User: How can a small binder grip a site where a largely nonpolar helical face lies beside strands carrying arginine and lysine? The target is a bacterial DUF4440 domain-containing protein, and the binder is a 93-residue minibinder.

Target: MGLKDGVNAAWDKALSPLFEEFSTEVQVQSVDKAATTVDPLYDEPVAEKVFTDPVMVHARVKLKKERLVLPGGEDIEIDGKVTVRSDELDAKGIALDIGSRVIFQSERYTVVHRETRAQVGEKFLLVRVAVVRETA

Starting binder: SFEDLKAIIEVLFEIFIDSPIFDKFKDELQKIQKKHKKNPKNPKNLVKIFEDLVKIFEKIIKNNGGFSKKSKETLKSLKEVSKFLKKIVKANQ

A model of the two together, with the target as the first chain:
């Protein structure tokens, strides 16, 4: 058994279940791109984003106002970070992309930054997103 | 590769840091994190970091009267992984 196989076994048998045990439930909604695109042929603008139905995922949530410096040197103000297992997102068919909504403790948050973490081979075990609380 | 070891260490840090149950070990976790950053590519150092994190988890289980039975089985699995990782790193010398 090689090192990669040992790491994958550690994830499957120990780390993934441990992550879930220390996680909380959040709801995630994606932007429905087909429903939110303005089509000039119809002459009917879409006034706002359309979100998919909420899907529950297990996440680690850290709510803390901080300034996040993006790779291009631009910084943004965020209200927290949310981390989810990549395989849970894949199994539930959601991507947790920028613009997605996270619902936690009845508050709505928008994903403003997304990164993958914990690389094994060409796969990442975790997705971490930065979120901003919605004001409307 | 050692990138794979870094991944499971990163997962353990993600789980442990900012969890209230690990607050008593916050300083120890930060020291381990600093050791990781100083020598991030040395396989022996990575295995040592993994061992140190597993020891912290073991202390948490003992101090809190244990998490679930599942958590105790997880600790056993992590110890087995640690032994396996030591063998792999030693064999590659």
């Amino acid at each position: 058994m090689g090192l990669k196989d040992g790491v994958n076994a550690a994830w499957d048998k120990a780390l993934s279940p441990l992550f879930e045990e220390f996680s909380t439930e959040v709801q995630v909604q994606s932007v429905d791109k087909a429903a939110t695109t303005v089509d000039p042929l119809y002459d009917e603008p879409v006034a706002e984003k359309v979100f998919t139905d909420p899907v529950m995922v297990h996440a680690r949530v850290k709510l803390k106002k901080e300034r996040l410096v993006l790779p291009g040197g631009e910084d943004i103000e965020i209200d927290g970070k949310v981390t989810v297992r990549s395989d849970e997102l894949d199994a539930k068919g959601i991507a947790l992309d920028i613009g997605s909504r996270v619902i936690f403790q009845s508050e709505r948050y928008t994903v403003v930054h997304r990164e993958t973490r914990a690389q094994v081979g060409e796969k990442f075990l975790l997705v971490r997103v930065a979120v901003v609380r919605e004001t409307a | 590769s050692f990138e794979d070891l870094k991944a499971i260490i990163e997962v353990l840090f993600e789980i442990f840091i900012d969890s209230p149950i690990f607050d008593k070990f916050k300083d120890e976790l930060q020291k381990i994190q600093k050791k990781h950053k100083k020598n991030p590519k040395n396989p022996k150092n990575l295995v040592k970091i993994f061992e140190d994190l597993v020891k912290i988890f073991e202390k948490i289980i003992k101090n809190n009267g244990g998490f679930s039975k599942k958590s105790k089985e997880t600790l056993k699995s992590l110890k087995e992984v640690s032994k396996f990782l030591k063998k792999i790193v030693k064999a590659n010398q």

Reply: It has to bury nonpolar surface without crowding it, while leaving nearby charges with partners or water. All structures here are computed models, and the binding outcomes are predictions drawn from them, not measurements. Each variant is compared with the working design, meaning the best so far, initially your starting binder.

User: Which way does binding move with A7V+F16P+I17V+F22Y?

Reply: Sharply downward in the prediction, with no reliable bound arrangement. In the working design, binder Ala7 rests against target Ala118 and Gln119, and binder Phe22 against the target's own Phe22. Proline could disrupt the binder's first helix, and valine could crowd position 7, but these effects cannot be separated.

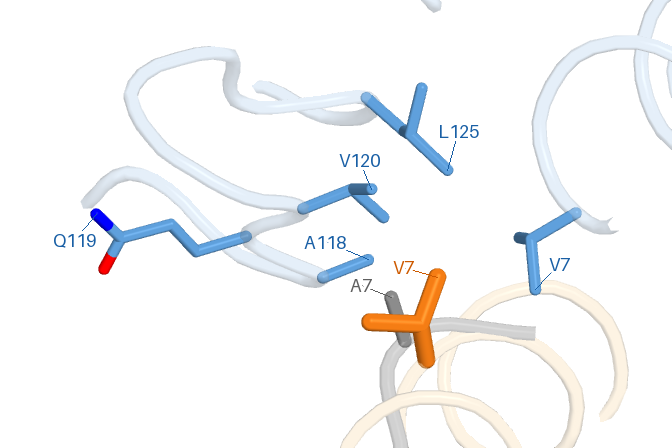
A7V, with the old side chain gray, the new one orange, and target residues including Ala118 and Gln119 blue. Only one of the repeated predictions is pictured each time, with dashes for its possible hydrogen bonds; some don't hold up in repeat predictions, and the text doesn't count them.

User: Should D4A+E10K+E14D+T74D bind worse than the working design?

Reply: Yes, it is predicted to bind worse. Binder Ala4 loses a hydrogen bond to the target's Gly121 backbone, and binder Asp14 keeps the salt bridge to target Arg128 but loses those links to Thr83 and the Arg60 charge that glutamate made. Binder Lys10 and Asp74 approach like charges, target Arg117 and Glu21 respectively. Any of these could contribute.

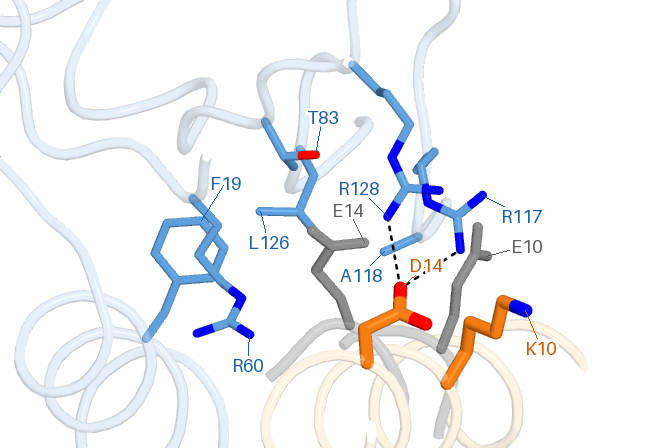
E14D and E10K with target Arg60, Thr83, Arg117 and Arg128.

User: Is F2W+I8V+L78A+V81W an upgrade or a downgrade?

Reply: A predicted downgrade. Binder Ala78 gives up leucine's packing on target Ala14 and Leu15, while binder Val8 keeps the same partners as before. The new tryptophans both reach target Leu3, but the added bulk apparently does not compensate.

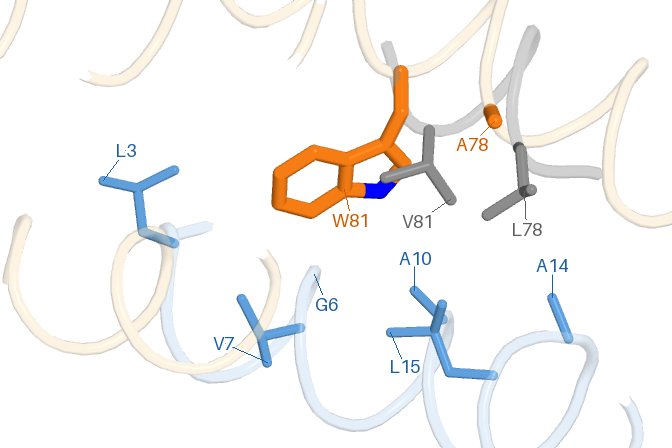
V81W and L78A with target Leu3, Val7, Ala10, Ala14 and Leu15.

User: Does I15L improve binding, or is it a liability?

Reply: The models make it a liability. Binder Ile15 nestles against target Leu18, Phe19 and Phe22, and its backbone hydrogen-bonds to target Arg60. Leucine loses the last two contacts, and binder Glu14 and Ser19 also lose hydrogen bonds to that arginine. Since the two side chains are isomers, branching probably matters here.

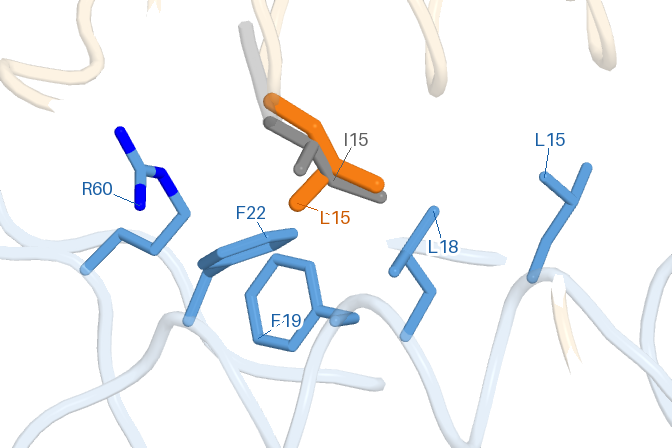
I15L with target Leu18, Phe19, Phe22 and Arg60.

User: Does binding get worse or better with F67A?

Reply: Neither, according to the prediction. Binder Phe67 lies against target Phe22, and alanine lets that contact go. Other binder residues also touch that ring, which may make this loop contact dispensable. The working design keeps phenylalanine.

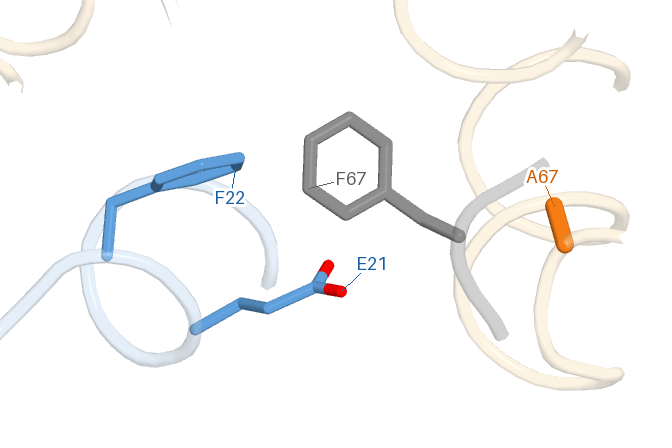
F67A with target Glu21 and Phe22.

User: Does I15F reduce the binder's hold on the target?

Reply: Yes, the predicted hold is greatly reduced. The ring still meets target Leu18 and Phe19 but, like leucine, misses target Phe22, and the backbone of binder Glu14 again loses its bond to target Arg60. This suggests that the patch needs isoleucine's particular shape, which extra nonpolar area cannot replace.

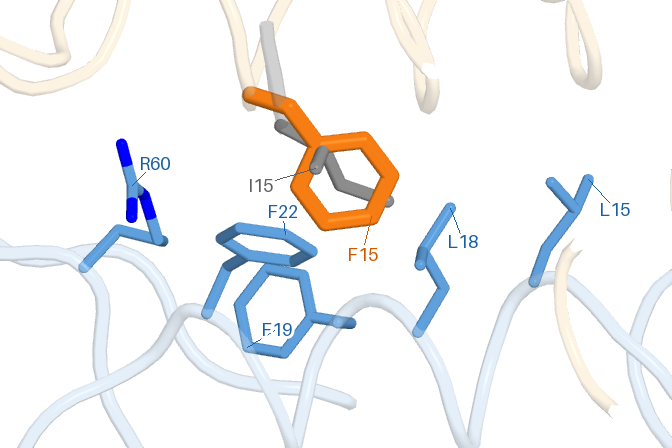
I15F with target Leu18, Phe19, Phe22 and Arg60.

User: In which direction does A7N+D18Q+T74F+L85Y shift binding?

Reply: Steeply downward, with no dependable complex predicted. Glutamine removes the charge that pairs binder Asp18 with target Lys62, and the other mutations enlarge residues facing the target, including binder Thr74 beside target Ala14 and Leu18. Crowding is plausible, but no single cause is isolated.

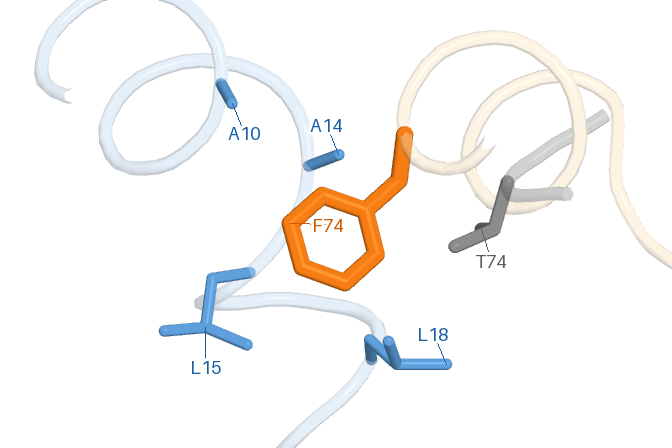
T74F with target Ala10, Ala14, Leu15 and Leu18.

User: Would you expect E10D to bind worse?

Reply: No, it is expected to bind about the same. Binder Glu10 forms a salt bridge with target Arg117 and a hydrogen bond to the target's Ala118 backbone. The shorter aspartate sustains neither, so these bonds seem to add little, perhaps because water competes for them. Glutamate stays.

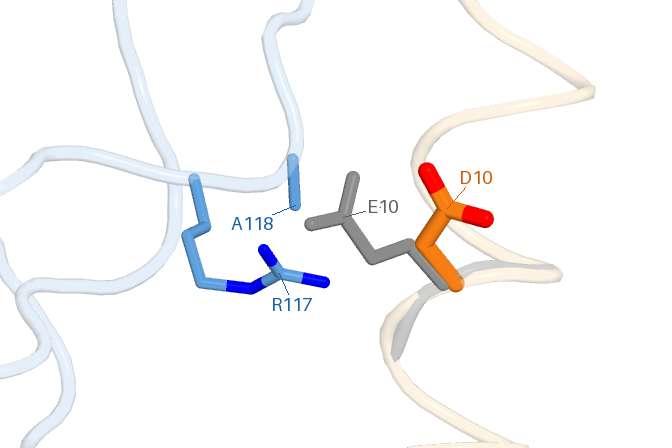
E10D with target Arg117 and Ala118.

User: Is L78A alone an upgrade or a downgrade?

Reply: A downgrade in the models. Binder Leu78 covers target Ala14 and Leu15, whereas alanine only grazes the former. Several other contacts rearrange, suggesting that leucine helps seat the binder's fourth helix. This loss could account for at least part of the earlier setback involving L78A.

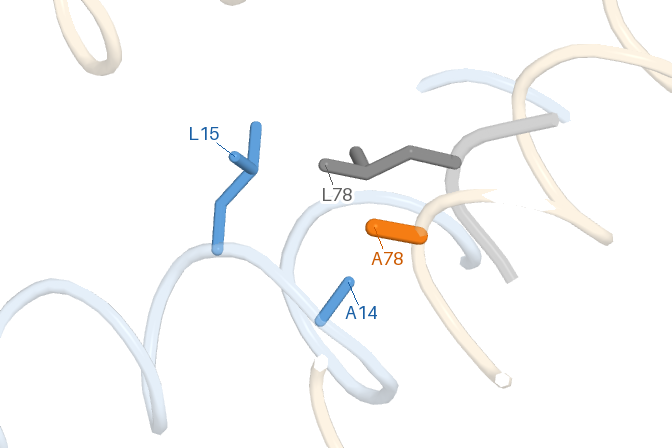
L78A with target Ala14 and Leu15.

User: Is V11M a help or a liability?

Reply: A severe predicted liability, leaving no convincing bound structure. Binder Val11 fits among target Trp11, Leu15 and Leu126, where helix and strand meet. Methionine is also nonpolar but longer, so the likeliest explanation is lack of room.

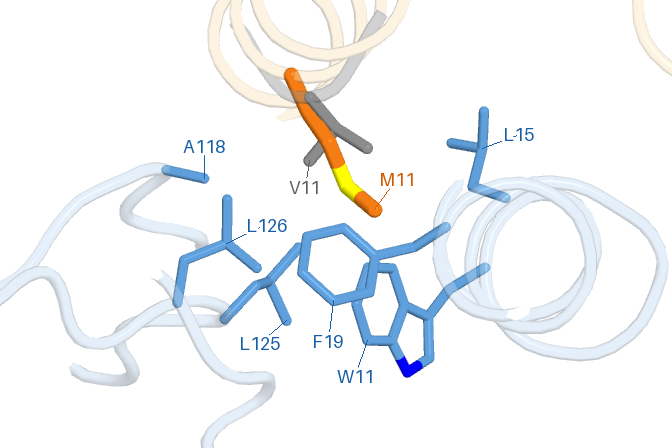
V11M with target Trp11, Leu15 and Leu126.

User: Is binding worse or better with L12I+E14Q+I15E+D18Q?

Reply: Much worse, by prediction. Binder Ile12 still touches target Leu15, but binder Gln14 loses glutamate's network with target Arg60, Thr83 and Arg128. Binder Glu15 takes over the latter two partners and abandons the nonpolar patch, while binder Gln18 loses the salt bridge to target Lys62. The interface seems to shift, though the blame cannot be apportioned.

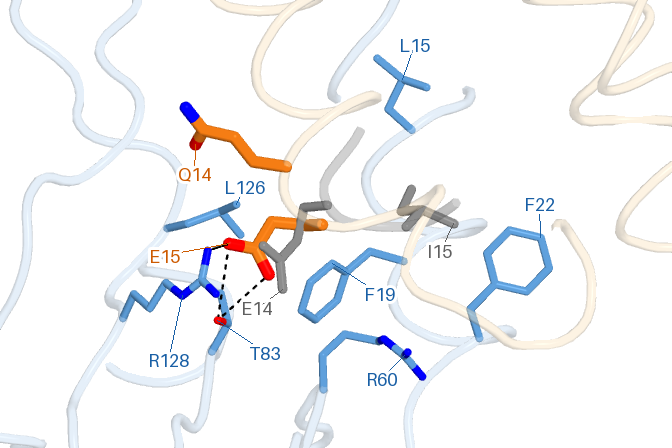
I15E and E14Q with target Phe19, Phe22, Arg60, Thr83 and Arg128.

User: Does S19T weaken the hold?

Reply: No, the modelled hold becomes firmer, and this becomes the working design. Binder Thr19 keeps serine's hydrogen bond to target Arg60 and adds packing on target Phe22, probably through its extra methyl group. Meanwhile, target Lys62 switches its salt bridge from binder Asp18 to binder Glu14. Threonine appears well suited to this border between polar and nonpolar surface.

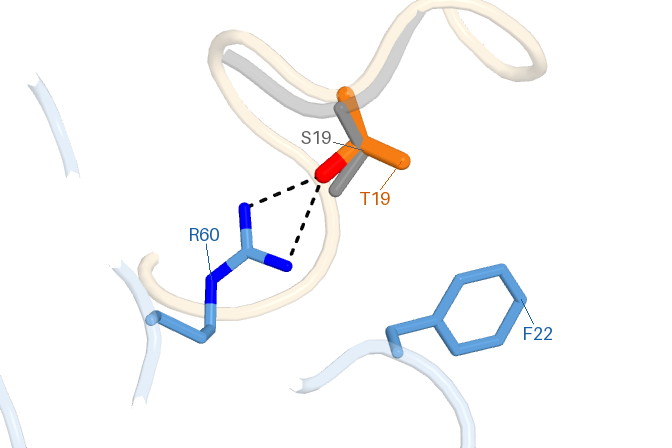
S19T with target Phe22 and Arg60.

User: Which way does L12S take binding?

Reply: Far downward in the prediction. Binder Leu12 packs against target Leu15, which serine hardly reaches, and binder Glu14 loses its salt bridges to target Arg60 and Lys62. A small polar residue probably leaves a gap that unsettles the neighbouring contacts.

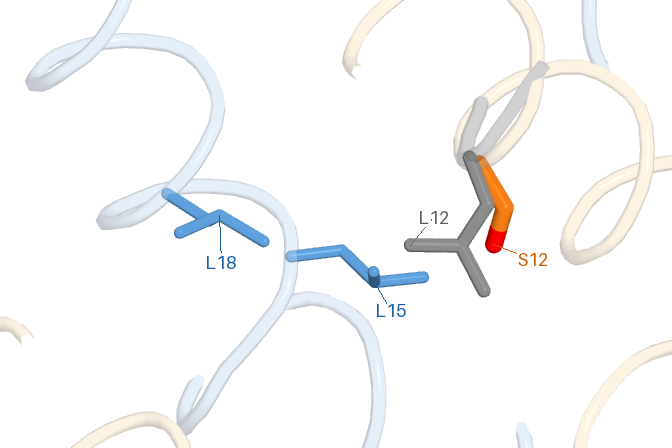
L12S with target Leu15 and Leu18.

User: Should K6R bind worse than the working design?

Reply: No, it should bind about equally well. Neither lysine nor arginine at binder position 6 makes lasting contact with the target, and the charge is unchanged. The mutation is not carried forward.

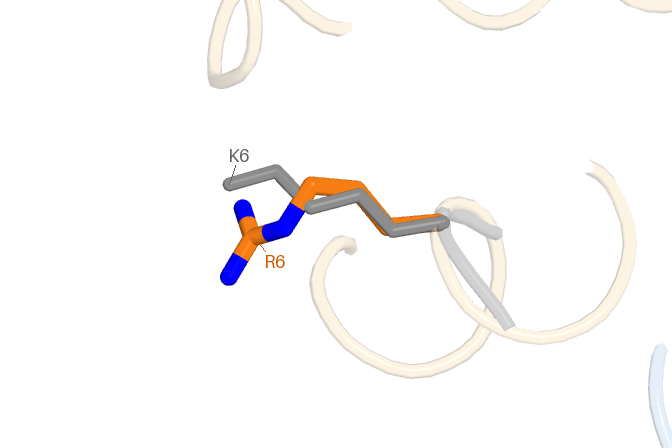
K6R, with no target residue near enough to draw.

User: Would G65P+K70R+T74I+K90E be an upgrade or a downgrade?

Reply: A predicted upgrade, and all four mutations join S19T in the working design. Binder Arg70 forms a salt bridge with target Glu20, where lysine had no steady partner. Binder Ile74 keeps threonine's contact with target Leu18 and adds target Pro17, a sensible nonpolar match. Binder Pro65 and Glu90 make no lasting target contact, though they could affect the fold. No one mutation can take the credit.

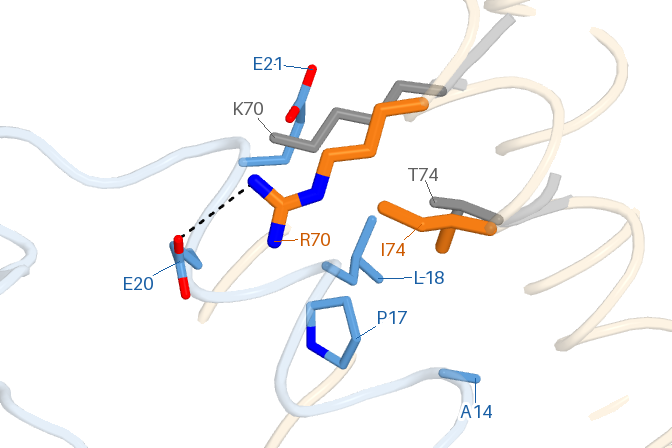
T74I and K70R with target Pro17, Leu18, Glu20 and Glu21.

User: Does K35E improve binding or harm it?

Reply: Neither; it is predicted to be neutral. Position 35, on the binder's second helix, stays clear of the target with either residue, which probably explains why reversing its charge matters so little. Lysine stays.

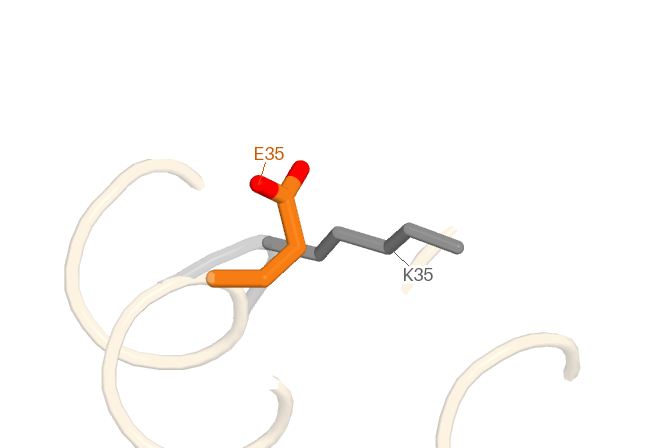
K35E, with no target residue close enough to show.

User: Does binding get worse or better with L85K?

Reply: Far worse, the models indicate. Binder Leu85 only brushes target Leu3, Gly6 and Val7, and lysine makes no steady contact. Yet binder Asp4 also loses its contacts with target Val120 and Gly121. The light direct contact hardly explains so large a drop, so leucine may support the binder's own packing at this end.

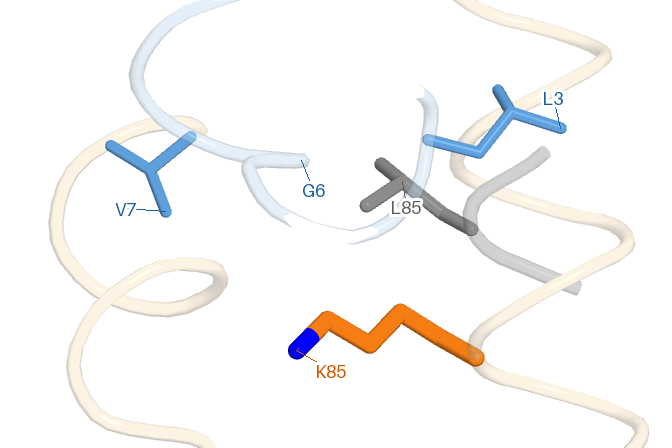
L85K with target Leu3, Gly6 and Val7.

User: Does S77D loosen the binder's grip?

Reply: No, the predicted grip tightens, and the working design takes on this mutation. Binder Ser77 touches target Ala14. Aspartate keeps that contact and adds packing and a salt bridge with target Lys13. The gain plausibly comes from supplying an opposite charge at the edge of the nonpolar face.

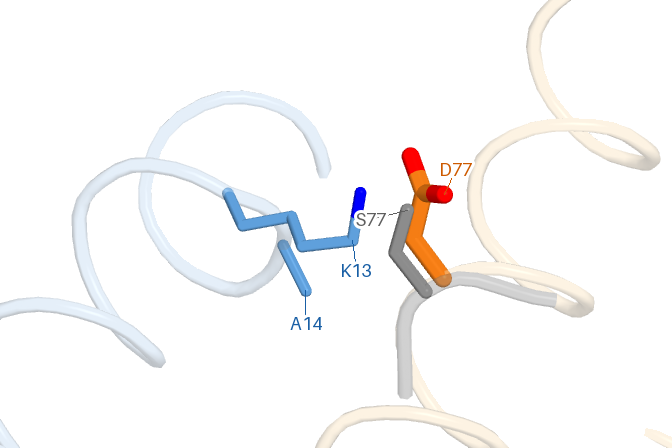
S77D with target Lys13 and Ala14.

User: In which direction does I8L move binding?

Reply: No appreciable change is predicted. Both isoleucine and leucine at binder position 8 pack on target Val7 and Leu15, so this spot seems more tolerant of branching than binder position 15. Isoleucine stays.

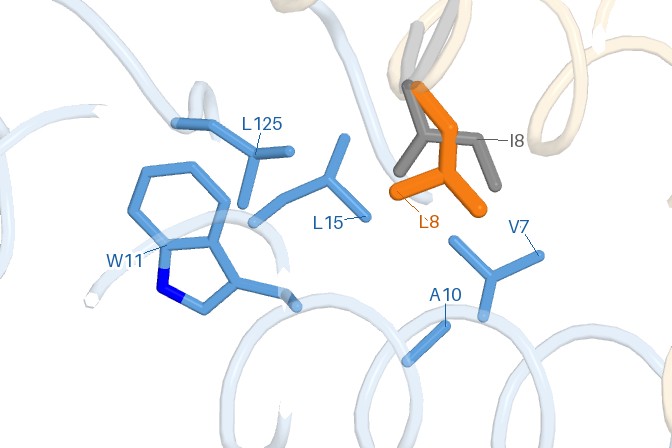
I8L with target Val7, Trp11 and Leu15.

User: Which design comes out best overall?

Reply: The one carrying S19T+G65P+K70R+T74I+S77D+K90E. It is predicted to bind far better than the starting binder, and its interface is modelled with confidence.

Final binder: SFEDLKAIIEVLFEIFIDTPIFDKFKDELQKIQKKHKKNPKNPKNLVKIFEDLVKIFEKIIKNNPGFSKRSKEILKDLKEVSKFLKKIVEANQ

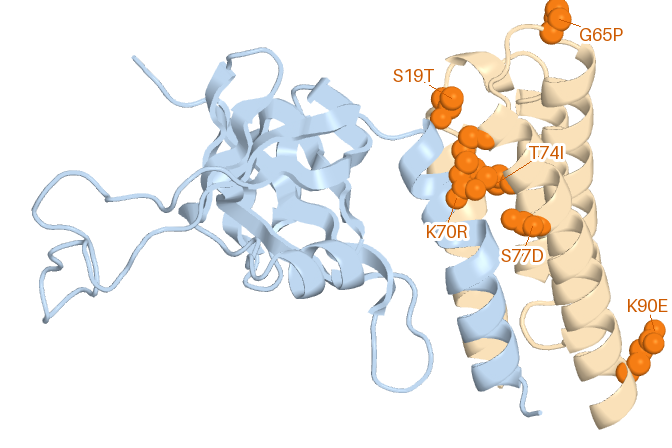
The whole final complex, with the target pale blue, the binder pale orange, and side chains that differ from the start as orange spheres.

User: What does this target want from a binder?

Reply: The predictions favor a closely fitted nonpolar core. On the binder's first helix, that means compact Val11 against target Trp11, Leu15 and Leu126, then Leu12 against target Leu15, and Ile15 against target Leu18, Phe19 and Phe22. On its fourth helix, Leu78 should cover target Ala14 and Leu15, and position 85 does far better with leucine than lysine.

Around that core, they favor polar groups with well-placed partners: binder Thr19 bridging target Arg60 and Phe22, and binder Asp77 pairing with target Lys13. Binder Glu14, beside target Arg60, Thr83 and Arg128, also looks worth keeping, as do binder Arg70 and Ile74, although these positions were only changed alongside others. Binder positions 6, 8, 10, 35 and 67 tolerate the single substitutions tried.

They disfavor lengthening binder position 11, reshaping position 15, shrinking position 12 or 78, and putting lysine at 85. Placing like charges near target Arg117 or Glu21 is also suspect, though that evidence comes from a combined variant.